# Nanobody substitutions against a thioredoxin family protein

Our target is a thioredoxin family protein from Bacillaceae: MRKLSLDHIEETVQKQTYAALYLFTPLCGTCLVAGKMVDVTEKLFPQVAFIKADLNYIPAIADRYAVESVPCMLLFHTGRLVNKIYAFQSVPYLHEELNHLIRADSI

Our starting nanobody, numbered sequentially like the target, is: QWQLVESGGGLVQAGGSLRLSCTASGFTLSTWSVGWYRQTAGNEREWVAFIDTDGGTDYADSVKGRFTISRDNAKNTVYLQMNSLKPEDTAVYYCAAISGSSGRLSWGQGTPVTVSS

The two are predicted to dock like this:
Amino acid sequence: MRKLSLDHIEETVQKQTYAALYLFTPLCGTCLVAGKMVDVTEKLFPQVAFIKADLNYIPAIADRYAVESVPCMLLFHTGRLVNKIYAFQSVPYLHEELNHLIRADSI
Amino acid sequence: QWQLVESGGGLVQAGGSLRLSCTASGFTLSTWSVGWYRQTAGNEREWVAFIDTDGGTDYADSVKGRFTISRDNAKNTVYLQMNSLKPEDTAVYYCAAISGSSGRLSWGQGTPVTVSS
Repeated sequence: MRKLSLDHIEETVQKQTYAALYLFTPLCGTCLVAGKMVDVTEKLFPQVAFIKADLNYIPAIADRYAVESVPCMLLFHTGRLVNKIYAFQSVPYLHEELNHLIRADSI
Repeated sequence: QWQLVESGGGLVQAGGSLRLSCTASGFTLSTWSVGWYRQTAGNEREWVAFIDTDGGTDYADSVKGRFTISRDNAKNTVYLQMNSLKPEDTAVYYCAAISGSSGRLSWGQGTPVTVSS
């Protein structure tokens, strides 16, 4: 399972207008299902930088954003956390949430 | 009701050893991934080691060869054996667990470790 550094995550979140951080653990069954939805959604939003990270290795993220469980997706606009998703529901649901993220600039 | 409690911290001289314990009450720890983390003043928590539900382990480079994580399911406890301690290992040590089934994250309260030179 890939171990991502906190520095890489922070660099992406700070440098990209839109970022989505998907947090999972490798032996979590609900994370497998949610991860497949995230993979599909990622292909629909090339303007959003997606990061997928094993929460076991990055406790600072759990502390910083008050992450209480996995799977969890954190949505960032210009380095600022704007949404925290625990109930992934469906690809249409995630599509709507990412549309809200990228449309925030137009209003 | 659901608690993780760390114990075994204290003051030790450099080169010494300590064994930390992380005991769960209210849930069965054997089906959770468990990690040890540490924090110094002014810094964020850093990962030290973890043991997954299948018994697989991993360690931060700074502790490889000196620290060993282990699980005793009969005691509902995860241990961190810390050998060849250095002053740089001084921190508050926390355990955390993530459920393999629900994904719920639970933290302990922390146990301080001081390694004097």

Every structure and outcome here is a computational prediction, and none comes from an assay.

## Ser33 to Asp, Gly56 to Lys, Leu105 to Tyr

We begin with three substitutions in the starting nanobody, our template. Its Ser33, in CDR1, hydrogen bonds to target Asn56. Gly56, in CDR2, has no lasting contact, and Leu105, in CDR3, shares a backbone hydrogen bond with target Glu68.

Relative to the template, this mutant greatly weakens the predicted association. It has no reliable modelled placement on the target, so we cannot assign blame to any one substitution.

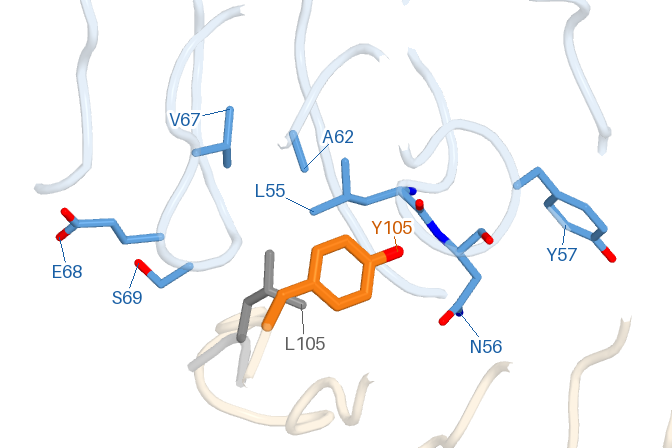
Leu105 to Tyr is overlaid on the template's pose, with the old side chain gray, the new one orange, and target residues including Val67 and Glu68 blue. Each close-up shows one of several predicted models, with close polar atoms joined by dashes; some don't hold up in repeat predictions, and the text doesn't count them.

## Phe50 to Leu

Now take Phe50 in CDR2, which rests against target Asn56 and Tyr57. Changing it to Leu appears beneficial to predicted binding.

Leucine keeps both contacts, and the binder's framework Tyr37 now also packs against Asn56. The smaller side chain may let the surrounding surfaces fit more closely. This mutant becomes the template.

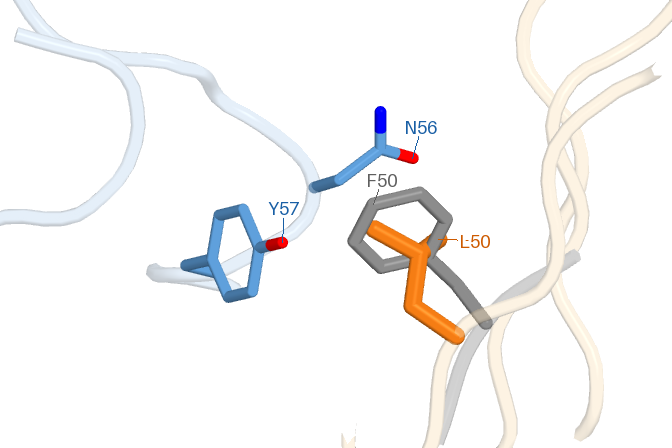
Phe50 to Leu is shown beside target Asn56 and Tyr57.

## Thr53 to Glu

Further along CDR2, Thr53 only grazes target Leu27. In this binder, Thr53 to Glu boosts predicted binding.

Glutamate packs against Leu27, which lies in a loop. No salt bridge appears, so the likely advantage is reach: even a charged side chain has carbons to lay against a leucine. We carry Glu53 forward.

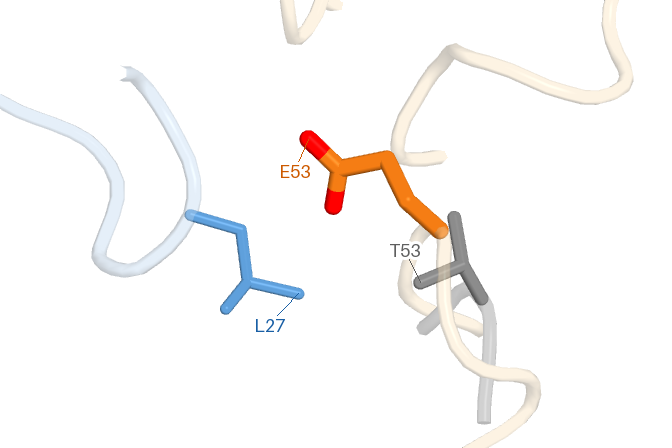
Thr53 to Glu is shown with target Leu27.

## Ser33 to Asp

Consider Ser33 on its own, with its hydrogen bond to target Asn56. If we change it to Asp, binding is expected to go down.

Aspartate keeps the bond and reaches target Leu27, but the binder's Asp52 and Asp54 both lose their packing there. Perhaps another negative charge disturbs the already acidic CDR2. We keep serine.

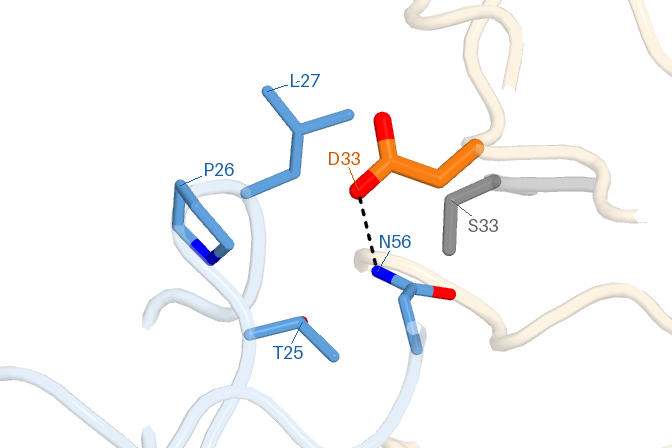
Ser33 to Asp appears among target Thr25, Pro26, Leu27 and Asn56.

## Gly100 to Ser, Ser101 to Glu, Ser102 to Thr

Over in CDR3, Gly100 brushes target Leu27, Cys28 and Gly29, while Ser101 and Ser102 make glancing contact with target Thr30 and Val70, respectively. The three substitutions, when placed in the template, favorably shift predicted binding.

Ser100 packs against Leu27 and forms a backbone hydrogen bond with Gly29. Glu101 has no stable partner, Thr102 still only skims Val70, and binder Asp54 loosens from Leu27. Ser100 has the new contacts, but this mutant cannot separate the contributions. All three enter the template.

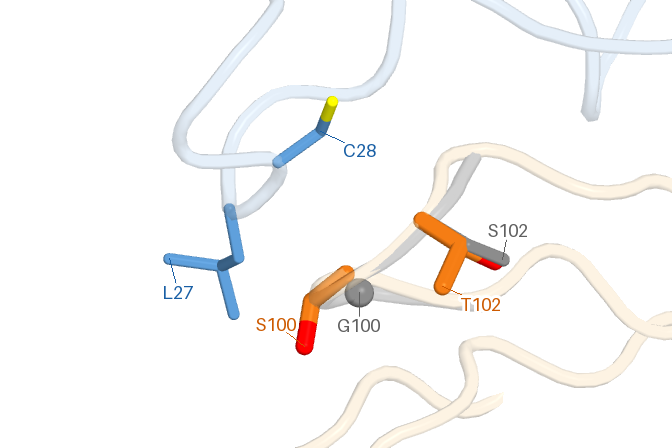
Gly100 to Ser and Ser102 to Thr are shown with target Leu27 and Cys28.

## Leu50 to Phe, Glu53 to Thr, Ser100 to Gly

Suppose we restore three starting residues. Leu50 currently touches target Asn56 and Tyr57, Glu53 and Ser100 touch target Leu27, and Ser100 also bonds to Gly29. Given these substitutions, the binder is predicted to bind much worse.

Phe50 keeps both partners, but binder Tyr37 stops packing against Asn56. Thr53 and Gly100 only brush the Leu27 loop, and the Gly29 bond disappears. These losses together probably outweigh binder Asp54 regaining Leu27. The template stands.

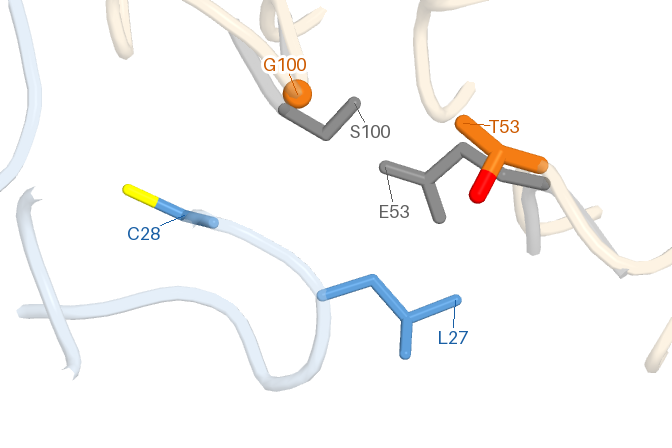
Ser100 to Gly and Glu53 to Thr appear with target Leu27 and Cys28.

## Asp52 to Met, Asp54 to Tyr, Ile98 to Val

In the binder's CDR2, Asp52 lies against target Leu27, and Asp54 just reaches it. In CDR3, Ile98 contacts target Thr25, Leu55 and Asn56. Relative to the template, this mutant sharply weakens the computed association.

Met52 shifts to target Pro26, Tyr54 meets Leu27, and Val98 retains only Thr25. Valine is one carbon shorter than isoleucine and may leave a gap, though the CDR2 substitutions could also contribute. We keep none of them.

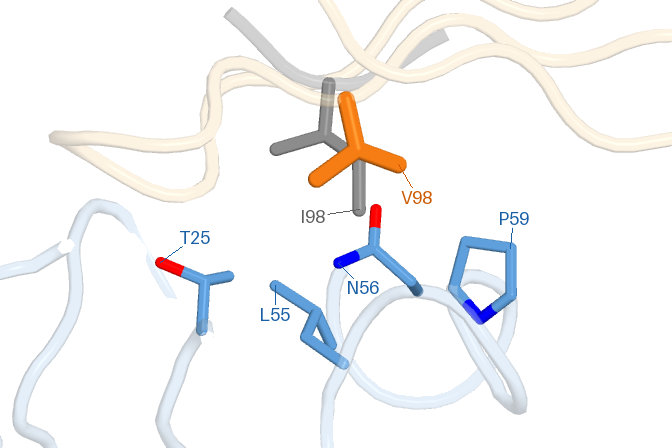
Ile98 to Val is shown near target Thr25, Leu55 and Asn56, with the template overlaid on the mutant's pose.

## Ser33 to Thr, Leu50 to Phe, Glu53 to Thr

Here we change Ser33, which bonds to target Asn56, along with Leu50, against Asn56 and Tyr57, and Glu53, against Leu27. The combination appears highly detrimental to predicted binding.

Thr33 loses the hydrogen bond and Thr53 scarcely reaches Leu27, although Phe50 keeps its partners. Binder Ser100 also loses its bond to target Gly29, which suggests that the disturbance spreads between loops. We stay with the template.

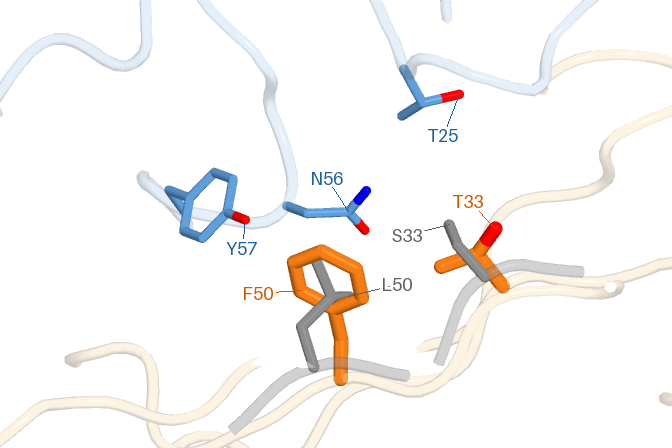
Leu50 to Phe and Ser33 to Thr are drawn with target Thr25, Asn56 and Tyr57.

## Leu50 to Arg

What about a long, positive side chain where Leu50 meets target Asn56 and Tyr57? In this binder, Leu50 to Arg greatly reduces predicted binding.

Yet arginine keeps both contacts, hydrogen bonds to Tyr57 and forms a salt bridge with the target's own Asp54. The contacts do not explain the loss. Possibly, fitting in a larger, charged group and stripping away its water costs more than those bonds return. Leucine stays.

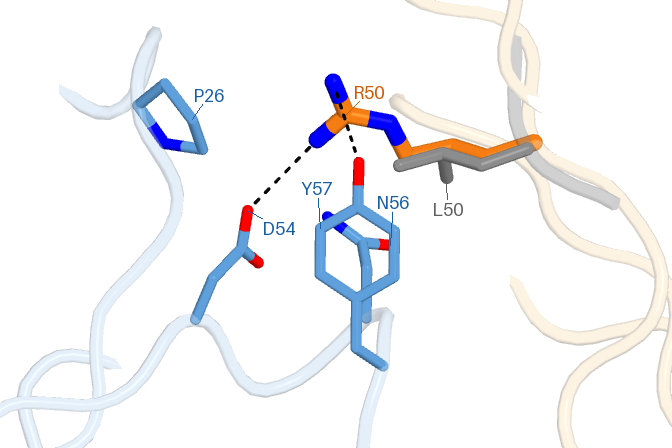
Leu50 to Arg appears among target Pro26, Asp54, Asn56 and Tyr57.

## Ser100 to Tyr

Recall that Ser100 touches target Leu27 and bonds to the backbone of Gly29. If we apply Ser100 to Tyr, binding is expected to fall steeply.

Tyrosine still touches Leu27, but the Gly29 bond is gone. The binder also loses Ser33's bond to Asn56 and Asp52's packing on Leu27. The ring probably needs more room than this site offers, so we keep serine.

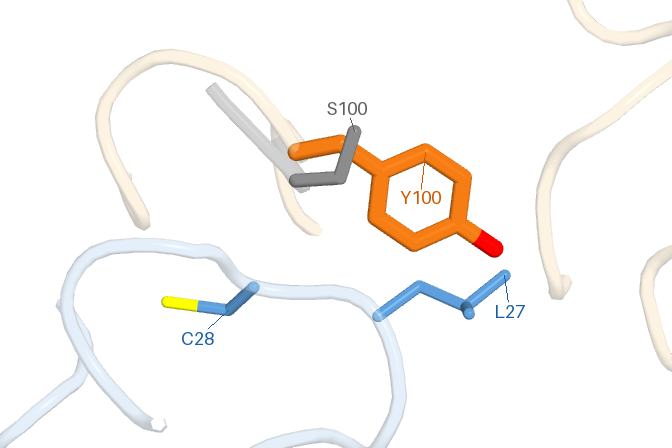
Ser100 to Tyr is shown beside target Leu27 and Cys28.

## Ile98 to Leu

Next we swap Ile98, against target Thr25, Leu55 and Asn56, for its isomer. Ile98 to Leu, when placed in the template, unfavorably shifts predicted binding.

Leucine keeps those partners and adds target Val70, while binder Leu105 gains packing against target Glu68. Nothing in these contacts accounts for the decline, though isoleucine's branching may fit the site with less strain. Isoleucine remains.

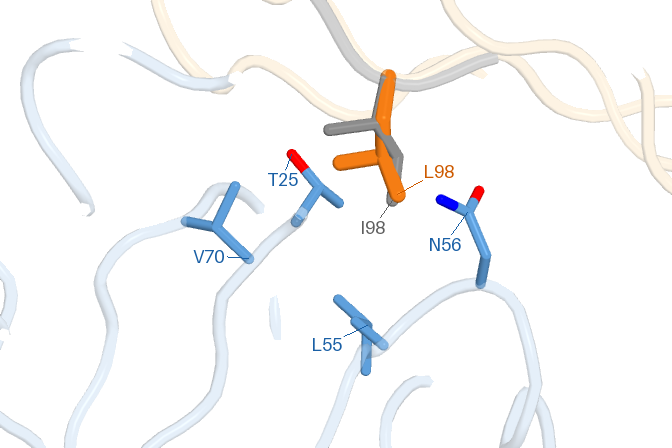
Ile98 to Leu is drawn with target Thr25, Leu55, Asn56 and Val70.

## Thr102 to Ser

Thr102 makes only light contact with target Val70. Given Thr102 to Ser, the binder is predicted to bind about as well as before.

Serine touches Val70 just as lightly, and binder Lys64 comes near the similarly charged target Lys3 without evident cost. Threonine's methyl group thus seems to have mattered little in the earlier CDR3 gain. The template retains Thr102.

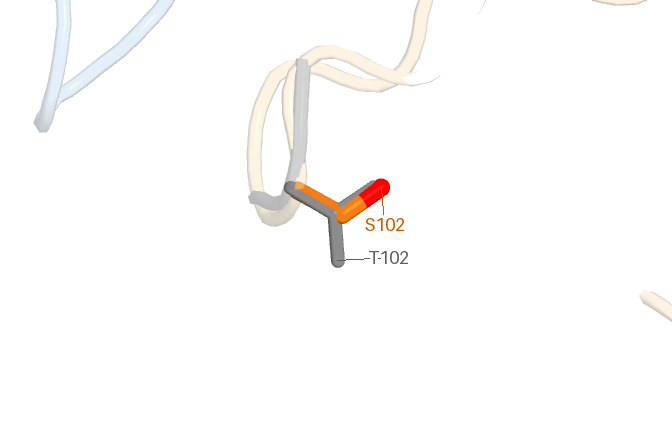
Thr102 to Ser is shown with no target residue near enough to draw.

## Asp58 to Tyr

Asp58, in CDR2, forms a salt bridge with target Lys3, and both packs against and hydrogen bonds to target Tyr57. Asp58 to Tyr appears detrimental to computed binding.

The new ring merely grazes Tyr57, both polar interactions vanish, and binder Ser100 loses its bond to target Gly29. A short, negative side chain seems well matched to a lysine and a tyrosine, and we keep it.

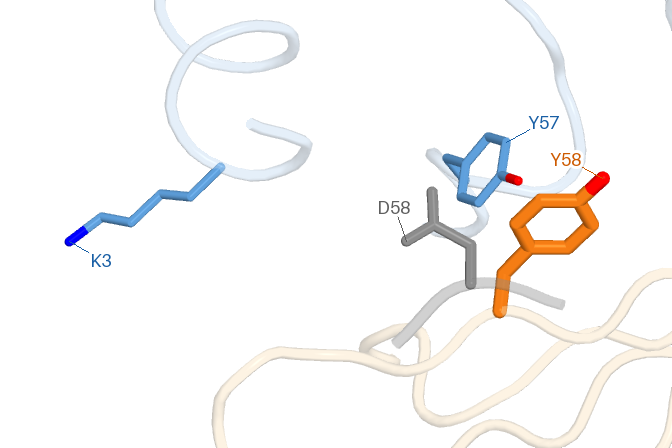
Asp58 to Tyr is shown with target Lys3 and Tyr57.

## Asp54 to Leu, Ser100 to Leu, Arg104 to Lys

Binder Asp54 brushes target Leu27, Ser100 engages Leu27 and Gly29, and Arg104, in CDR3, skims target Glu68 and Ser69. In this binder, the three substitutions reduce predicted binding.

Both leucines pack against Leu27, and Lys104 is as peripheral as arginine. The Gly29 bond is lost, as with glycine and tyrosine at position 100. That is a plausible cause, although it is not isolated here. The template is unchanged.

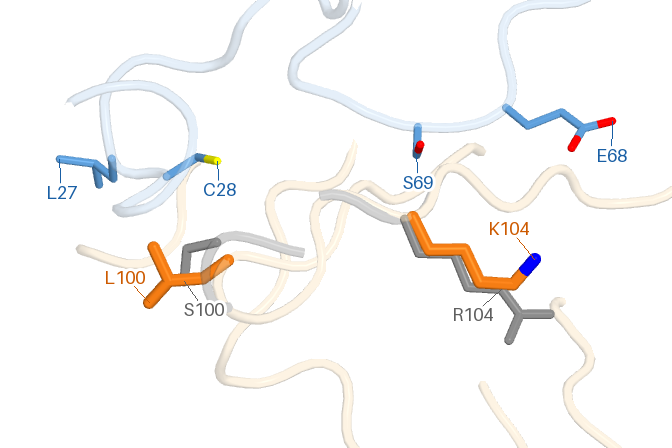
Ser100 to Leu and Arg104 to Lys appear with target Leu27, Cys28, Glu68 and Ser69.

## Ile98 to Phe, Ser99 to Arg, Gly103 to Ser

Within CDR3, Ile98 sits against target Thr25, Leu55 and Asn56, Ser99 has no consistent contact, and Gly103 bonds backbone to backbone with target Val70. If we apply all three substitutions, binding is expected to drop a long way.

No dependable pose emerges, so we have no new contacts to read. Every side chain grows, making crowding or a reshaped loop plausible. We carry none forward.

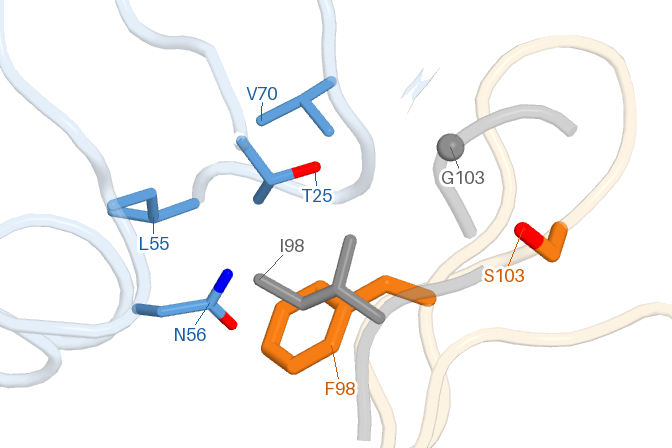
Ile98 to Phe and Gly103 to Ser are drawn with target Thr25, Leu55, Asn56 and Val70.

## Leu105 to Glu

Leu105 bonds to target Glu68 through their backbones. Leu105 to Glu, when placed in the template, shifts predicted binding very unfavorably.

The mutant cannot be placed on the target with confidence. Glutamate has the same backbone groups, so the side chain seems to matter. Leucine's shape and nonpolar surface may suit the site, while a negative charge could repel Glu68. We retain leucine.

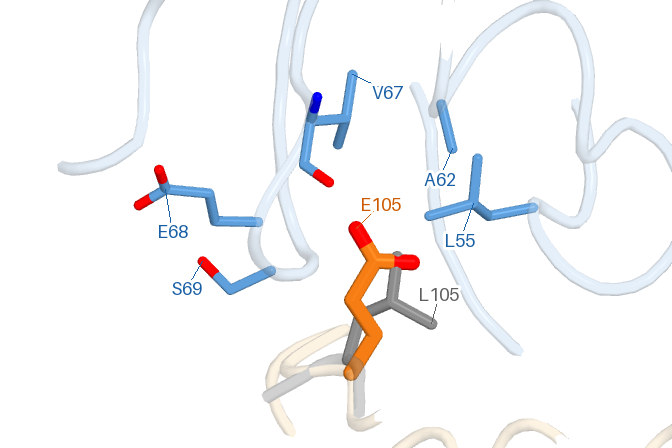
Leu105 to Glu is overlaid on the template's pose near target Leu55, Ala62, Val67 and Glu68.

## Asp54 to Tyr

Now we change only binder Asp54, which hardly reaches target Leu27. Given Asp54 to Tyr, the binder is expected to bind much as the template does.

Tyrosine packs against Leu27, but that extra contact apparently brings no net gain. This points toward Met52, Val98 or their combination with Tyr54 as the trouble in the earlier triple mutant. Asp54 stays.

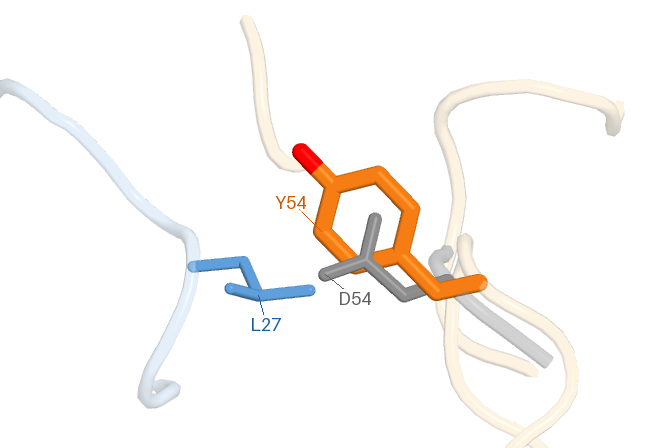
Asp54 to Tyr is shown beside target Leu27.

## Ser99 to His

Ser99 sits in CDR3 without a regular partner on the target. Relative to the template, Ser99 to His greatly weakens the modelled association.

Histidine has no regular partner either, so contacts offer no explanation. A small residue here may help shape the loop that presents Ile98 and Ser100. We keep serine.

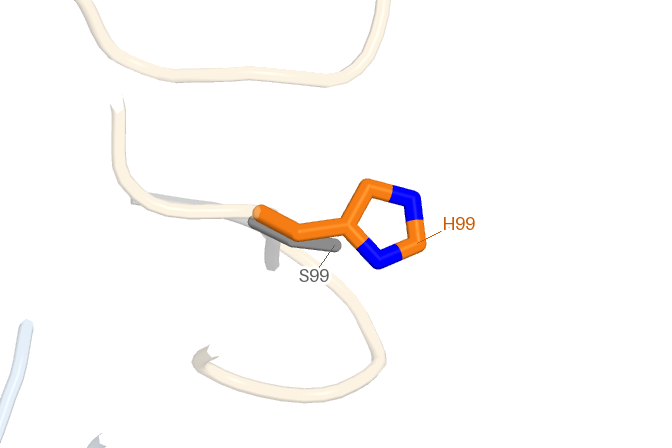
Ser99 to His is shown with no target residue within drawing distance.

## Leu50 to Phe

Here Leu50, against target Asn56 and Tyr57, returns to phenylalanine on its own. This substitution appears strongly detrimental to predicted binding.

Phenylalanine keeps Asn56 but loses Tyr57, while binder Arg45 gains packing against target Asp63. Again, leucine seems the better size, and this substitution could explain much of the loss in both triple mutants that include it. The template stands.

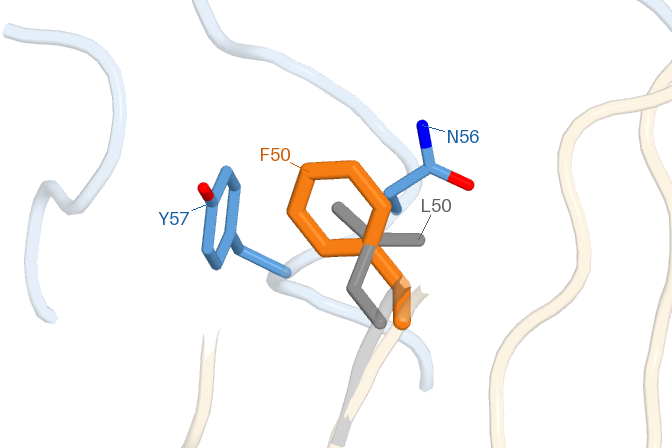
Leu50 to Phe is drawn with target Asn56 and Tyr57.

## What this target wants from a binder

The best design carries Phe50 to Leu, Thr53 to Glu, Gly100 to Ser, Ser101 to Glu and Ser102 to Thr, and is predicted to bind far better than the starting nanobody.

Here is its sequence: QWQLVESGGGLVQAGGSLRLSCTASGFTLSTWSVGWYRQTAGNEREWVALIDEDGGTDYADSVKGRFTISRDNAKNTVYLQMNSLKPEDTAVYYCAAISSETGRLSWGQGTPVTVSS

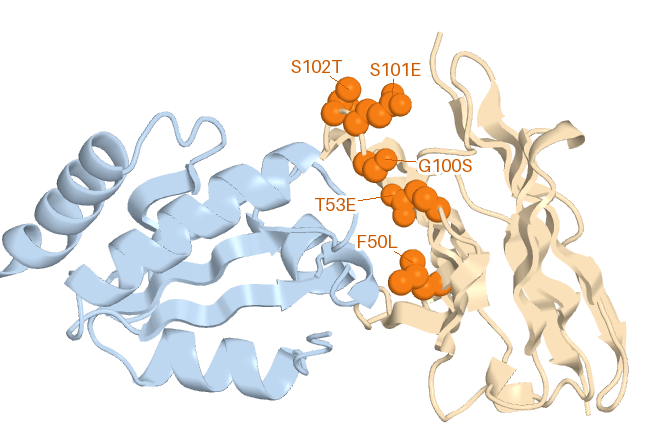
The whole final complex shows the target in pale blue and the binder in pale orange, with side chains that differ from the start as orange spheres.

Around target Asn56 and Tyr57, the predictions favor a close fit: a small hydrogen-bonding serine at binder position 33, a compact leucine at 50, and isoleucine at 98. At 58 they favor aspartate, which also pairs with target Lys3.

At the target's Leu27 loop, they favor glutamate's reach at 53, beside Asp52, and serine at 100, the only residue tried there that makes the backbone bond to Gly29. Binder Gly103 and Leu105 hold a second loop through backbone bonds to target Val70 and Glu68.

The framework also contributes, though no mutant tests it. Tyr37 bonds to the backbone of target Asn56, Trp47 rests on Tyr57 and Trp107 on Pro59, while Glu44 and Arg45 form salt bridges with target Arg64 and Asp63, respectively.

The predictions tolerate tyrosine at 54 and serine at 102. They disfavor bulkier residues at 50, 99 and 100, negative charge at 33 and 105, and tyrosine at 58. Above all, they favor preserving the fit and the backbone bonds, since several mutants gain contacts and are still expected to bind worse.